The binder covers a patch of a bacterial HTH ArsR-type domain-containing protein made up of one face of a helix, the N-terminal tail and a turn between two strands. The patch is largely polar, with several basic side chains and a few hydrophobic ones.

Target sequence: MPRELTHPDLEAVTLAKVLSALGDPVRLHVMNIIADGNEHTRQDFNVQLAQSTFSHHIKVLRDAGLLLQRMEGTRCYVSLRDEARDRFAAVLDSVLATDRAERVK

Starting minibinder, 92 residues: PTIEEILDEVMYEIGDELVYDYFWALLEFIQEAYAEGVGPDDEEEIERRYDRLARELVRMDEELRDDPRVRRRFRRNFIRAVREVLRRARAQ

Here is the predicted structure of the unmutated complex.
């Protein structure tokens, strides 16, 4: 059984699905962190959530085609999918910049 | 081996992607059960703990909420993973 999770074909992902996935403060926070193009672990998000809730948020972002999840043994690495960044750049740039502005101090 | 390392092996053997989506929730579940002395044969206690977690998961996750066959498979494989990891961890 491969350890990689199934990621959607981005041609099948609608804008509505992407906007729905971005419609949560935790998921916006995750997206703002992975926007740097690096791989991240859960520690990087500094969230105080039950593991079930965090796992669900990651699943929602992955199912929307925005997040790549790669497992290495017990370690989970998440990053922004390159194709999603390219296809949805205008949406992501605007939404994430607005989110950062709302969080200013 | 740690509980986390044992769980990684057990999850590979079971091969259920939806349960794997919740790897960290499963790990937390097992670590709490282990610390509180729950054994692999404490079926009622494991099921009671699972039922509490499942109420949250079913509300959040459309696959679990909308399809009883998916819920039954998920429950079966989640509990199977719990029991097997507890068994291996208590054997050393």

All structures and binding effects here are computed, and would take experiments to confirm. Each mutant is built on the incumbent, the best design so far, and compared with it.

It seems that L57I+M60Y, placed in binder helix 3, is unfavorable to predicted binding. L57 only grazes target S52, whereas M60 lies against target T53 and H56 and hydrogen-bonds to H56 through its backbone. The mutant cannot be placed reliably. A rigid ring may fit poorly where flexible methionine sits, but either substitution could be responsible.

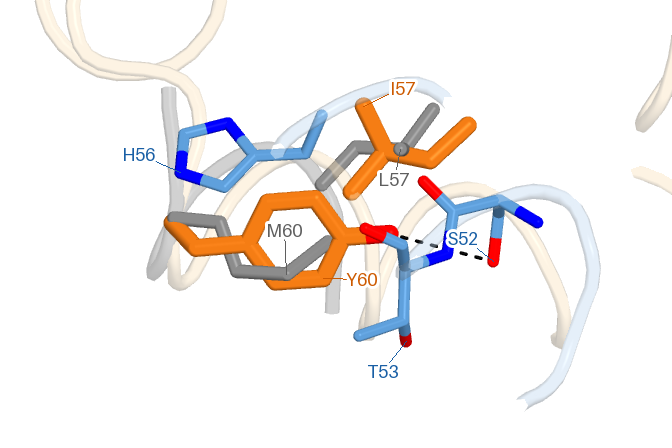
L57I+M60Y beside target S52, T53 and H56, with old side chains gray, new ones orange and target residues blue. Throughout, dashed lines are the polar contacts of just the one model drawn; a bond that most other predictions lack is treated as absent in the text.

The model says D8E+Y22I weakens the interface. D8 in helix 1 forms a salt bridge with target R3, and Y22 in helix 2 spreads across target S55, H56 and K59. No dependable pose emerges. Isoleucine probably covers less of that helix than tyrosine does, though the longer acid at position 8 may also contribute.

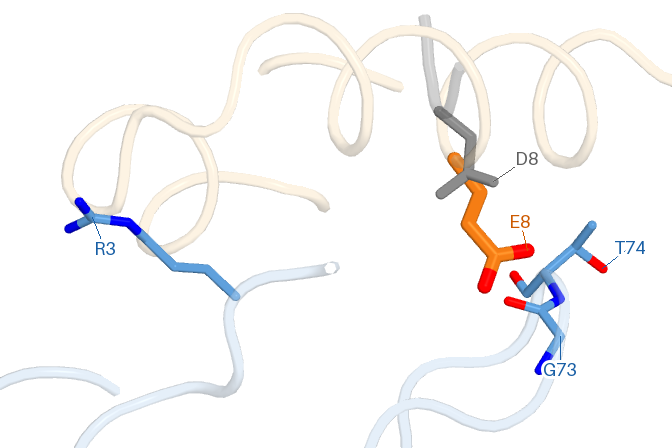
D8E with target R3, G73 and T74.

Against the target, the D21E mutant is predicted to perform on par with the incumbent. Either acid at this helix 2 position rests on target K59 and pairs with R62. Glutamate adds packing against target L5 and R62 without apparent benefit, so D21 stays.

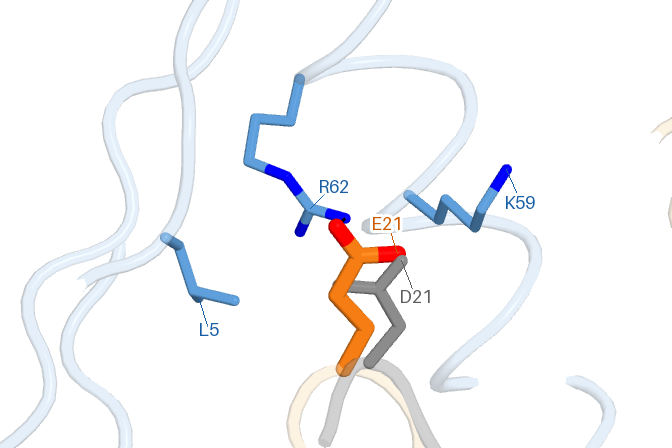
D21E with target L5, K59 and R62.

E28L, in helix 2, appears unfavorable to computed binding. E28 leans on target Q51, and with leucine the binder's placement becomes uncertain. A hydrocarbon side chain may be a poor neighbor for that polar amide.

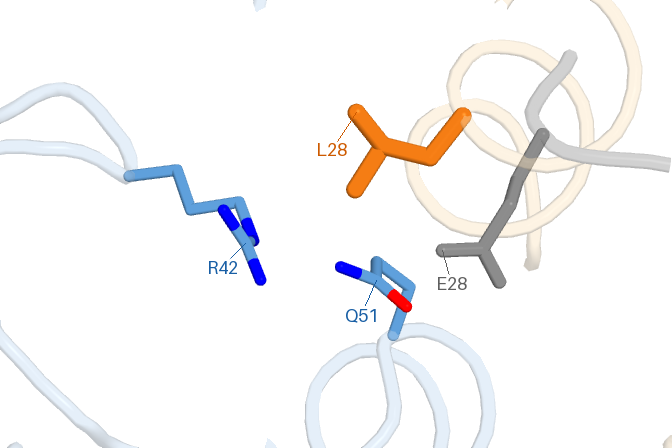
E28L with target R42 and Q51.

According to the model, Y12F leaves the interface intact. Y12 in helix 1 touches target M1 and R3. Phenylalanine loses R3 but keeps M1 and adds a backbone-to-backbone hydrogen bond with it, while binder Y20 also reaches M1. The hydroxyl looks dispensable, and the incumbent stands.

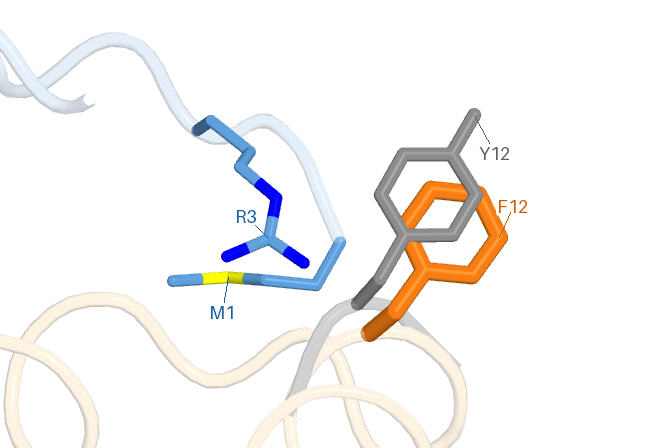
Y12F with target M1 and R3.

The E17L+D21L mutant is predicted to fare worse than the incumbent. In helix 2, E17 contacts target L5 and hydrogen-bonds to the side chain and backbone of T6, while D21 pairs with target R62. The mutant has no trustworthy pose. Leucine side chains cannot hydrogen-bond, which plausibly costs the binder at one or both sites.

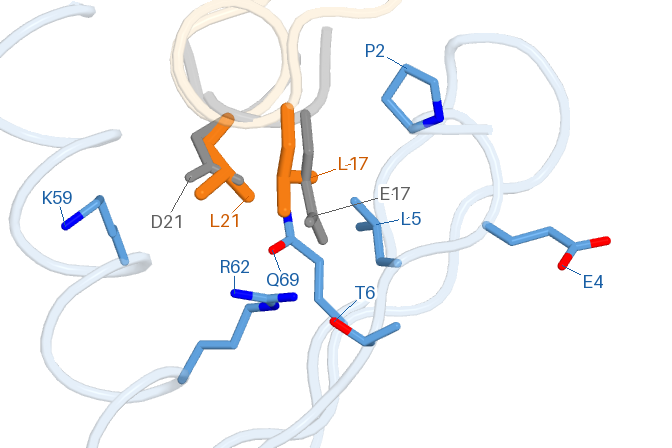
E17L+D21L with target E4, L5, T6, K59 and R62 among the surrounding residues.

It seems that Y12D is inconsequential for predicted binding. Aspartate exchanges the ring's packing against target M1 and R3 for a salt bridge with R3, and binder E56 gains a hydrogen bond to target S52. The trade looks even and is not adopted.

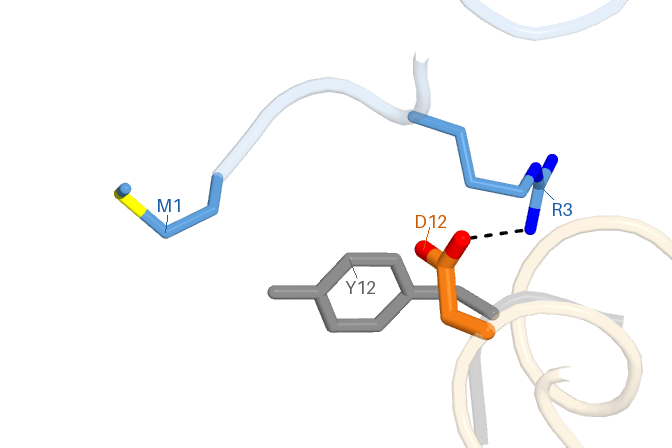
Y12D with target M1 and R3.

The model says Y12W neither strengthens nor weakens the interface. Tryptophan lies against target R3 but gives up M1. A larger ring apparently gains nothing from the end of the target's tail, so tyrosine remains.

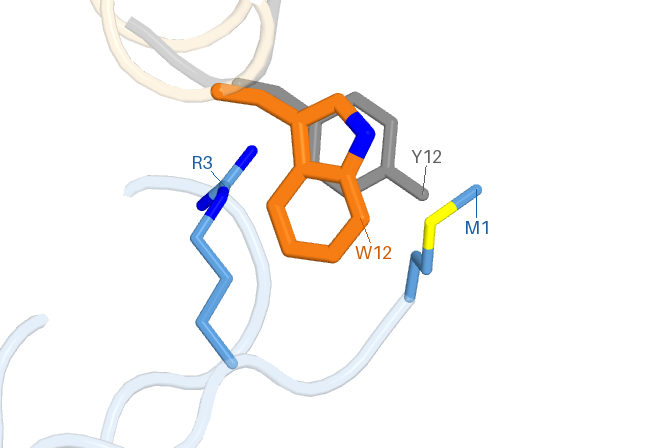
Y12W with target M1 and R3.

Against the target, W24T+E28W is computed to perform worse than the incumbent. W24 in helix 2 contacts target Q51 and C76, and E28, a turn along, shares Q51. Shrinking one while enlarging the other leaves the complex poorly defined. The effects cannot be separated, although E28L suggests that losing the glutamate could be enough.

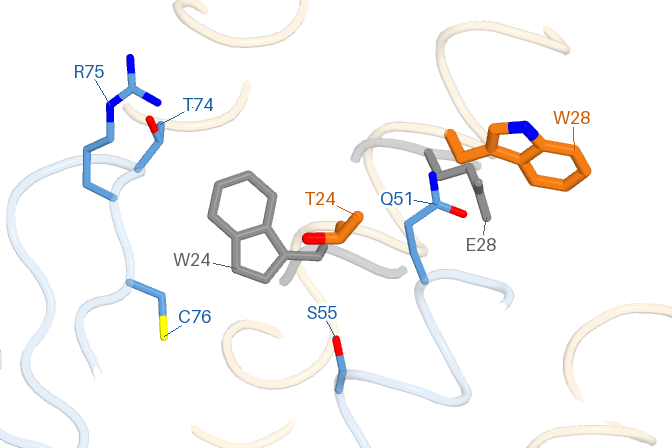
W24T+E28W with target Q51, S55, T74, R75 and C76.

M60H, placed in the incumbent, seems unfavorable to modelled binding. Methionine fits against target T53 and H56, whereas the histidine mutant finds no convincing position. Together with the earlier tyrosine mutant, this suggests that rings suit the spot less than a nonpolar aliphatic chain.

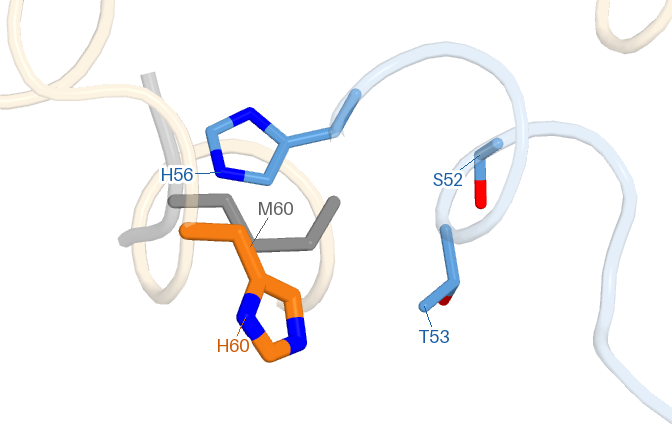
M60H with target S52, T53 and H56.

In the model, E28T weakens the interface. Threonine is polar, yet like leucine it yields no reliable pose, so polarity alone seems insufficient. Glutamate's reach or charge may matter, but its contact with target Q51 does not fully explain this sensitivity.

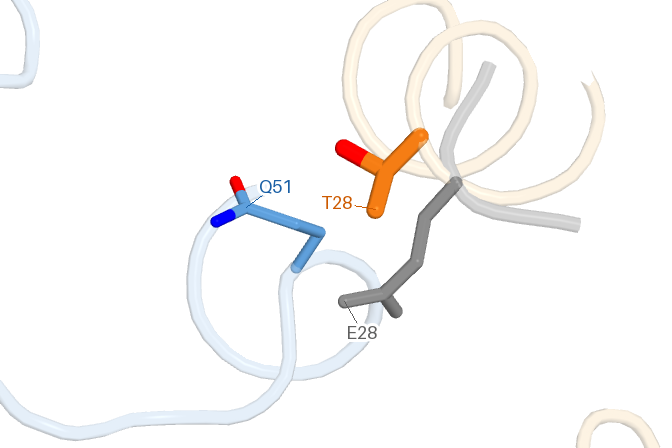
E28T with target Q51.

The Y12E mutant is expected to bind about as well as the incumbent. Glutamate keeps the contact with target M1 and forms a salt bridge with R3, while binder Y22 picks up target S52. Rings and acids seem to be equivalent ways of meeting this arginine, and Y12 is retained.

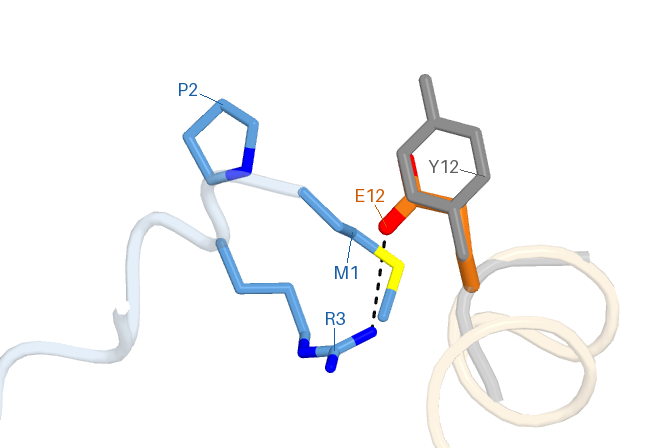
Y12E with target M1, P2 and R3.

It seems that E17Q+F23I, both in helix 2, is favorable to predicted binding, and this mutant becomes the incumbent. Glutamine preserves the packing against target L5 and T6 and the hydrogen bonds to T6, so these evidently need no charge. Isoleucine, like phenylalanine, rests on target T74.

The new contacts arise nearby: binder Y20 hydrogen-bonds to the backbone of target G73, and binder W24 reaches target R42. A smaller side chain at position 23 might let the helix settle against the target's turn, but neither substitution is tested alone, so the credit belongs to the pair.

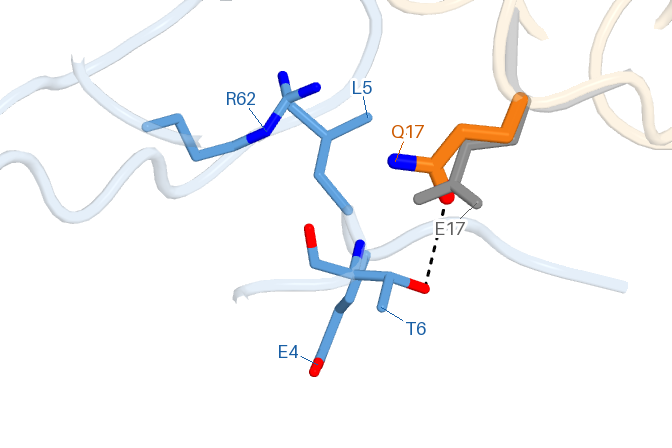
E17Q with target E4, L5, T6 and R62.

The model says W24G greatly strengthens the interface, and the substitution is carried forward. In the incumbent, W24 contacts target R42, Q51, F54 and C76 and hydrogen-bonds to the backbone of T74. Glycine merely brushes Q51. Binder Q17 also loses its packing and backbone hydrogen bond with target T6, and binder Y22 loses a hydrogen bond to target H56.

These losses do not explain the gain, and glycine ordinarily destabilizes a helix. One possibility is that the bulky indole crowds the target, so that removing it lets the rest of helix 2 sit more comfortably. A residue can touch a great deal and still be a liability.

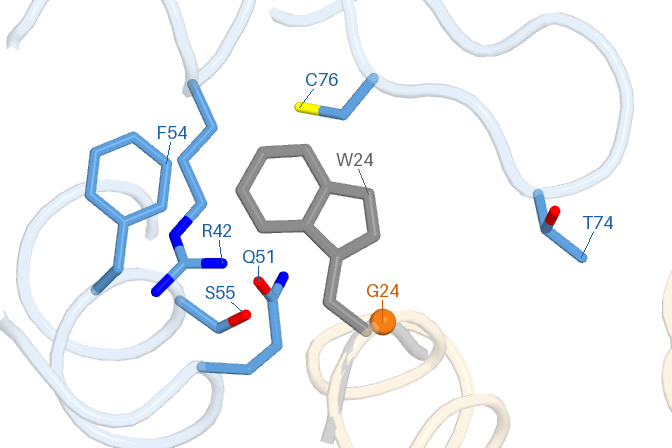
W24G with target R42, Q51, F54, S55, T74 and C76.

Against the target, L18Y+Y20N is predicted to perform worse than the incumbent. In helix 2, L18 lies along target K59, while tyrosine there finds no lasting partner. Y20 spans target R3, L5 and M71, but asparagine keeps only R3, to which it hydrogen-bonds. Binder Y22 leaves target K59 and regains its bond to H56, and binder D8 and M11 add contacts with target R3. Lost hydrophobic packing probably outweighs these gains, though each substitution's share is unknown.

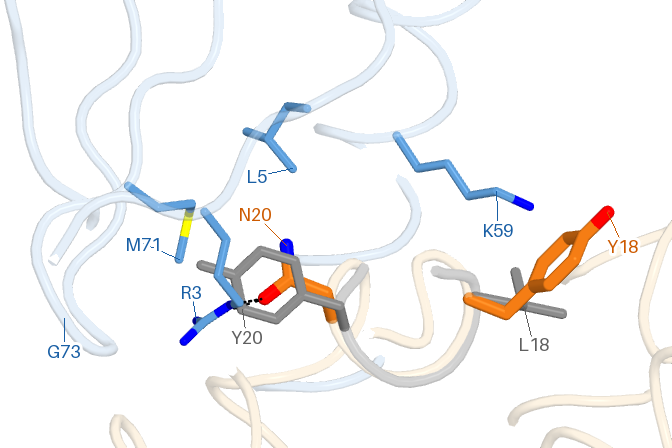
L18Y+Y20N with target R3, L5, K59, M71 and G73.

D21T, placed in the incumbent, appears favorable to computed binding and is kept. Threonine still rests on target K59 and replaces the salt bridge to R62 with a hydrogen bond. Binder Q17 gains hydrogen bonds to the backbones of target E4 and T6, and binder D61 packs against target K59. Threonine may suit the site by offering a hydroxyl to the arginine and a methyl group to the lysine's hydrocarbon stem.

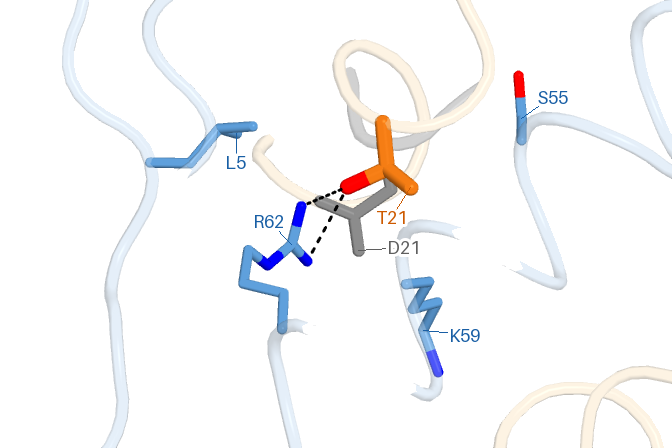
D21T with target L5, S55, K59 and R62.

The model says A25S leaves the interface about as strong as before. A25 in helix 2 tucks against target Q51 and S52, and serine swaps that packing for a hydrogen bond to the S52 backbone. Binder Y20 also gains a bond to the backbone of target R3. Either small residue seems acceptable, and alanine stays.

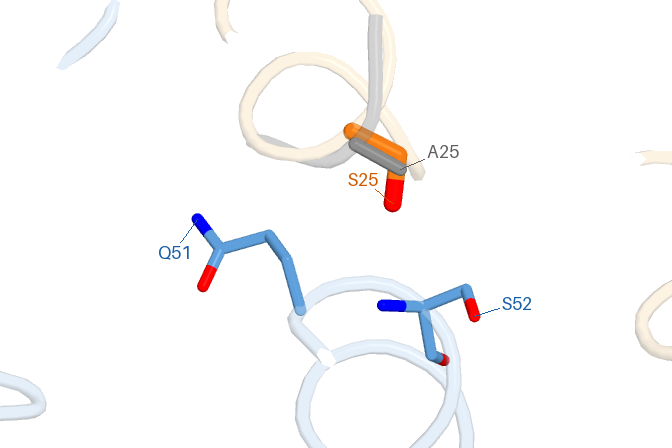
A25S with target Q51 and S52.

The M60L mutant is predicted to perform on par with the incumbent and is not adopted. Leucine holds on to target T53 and H56, though the S52 contact and the backbone hydrogen bond to H56 disappear. Aliphatic packing therefore looks like the main job of position 60.

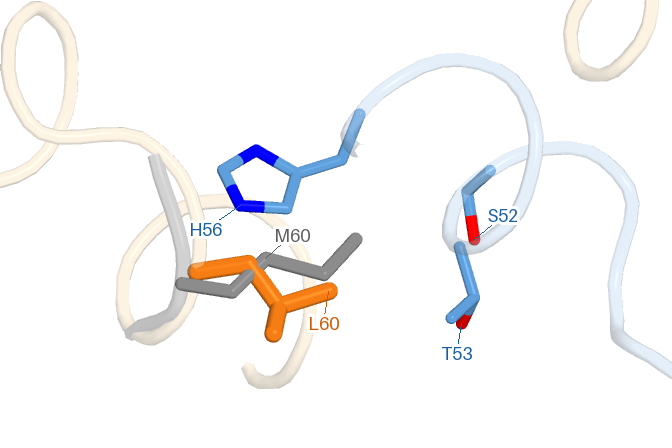
M60L with target S52, T53 and H56.

The best design overall carries E17Q+D21T+F23I+W24G. It is predicted to bind far better than the starting design, with a confidently modelled interface.

Final sequence: PTIEEILDEVMYEIGDQLVYTYIGALLEFIQEAYAEGVGPDDEEEIERRYDRLARELVRMDEELRDDPRVRRRFRRNFIRAVREVLRRARAQ

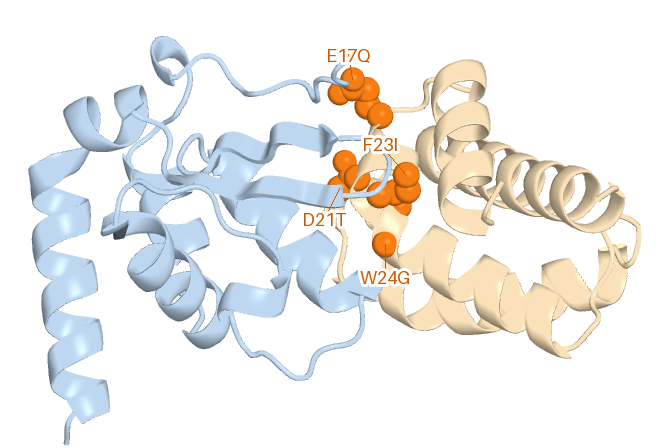
The whole final complex, with the target pale blue, the binder pale orange and the side chains that differ from the start as orange spheres.

The predictions favor a binder whose helix 2 carries the interface. They prefer neutral hydrogen-bonding residues toward the target's tail and R62, namely threonine at 21 and glutamine at 17, the latter tested only alongside isoleucine at 23. They strongly prefer glycine to tryptophan at 24, and accept alanine or serine at 25. Binder L18, Y20 and Y22 supply packing against target K59, L5, M71 and H56 and seem worth keeping, although each is changed only in a double mutant.

Around that helix, the predictions favor methionine or leucine at binder position 60 and glutamate at 28, while position 12 accepts aromatic and acidic residues alike. Binder E4 and D8 form salt bridges with target R75 and R3 respectively, and binder D61 and E63 with target K59, though none is tested alone. The changes to avoid, by these predictions, are a ring at 60, replacing E28, leucines at both 17 and 21, and stripping the packing residues from helix 2.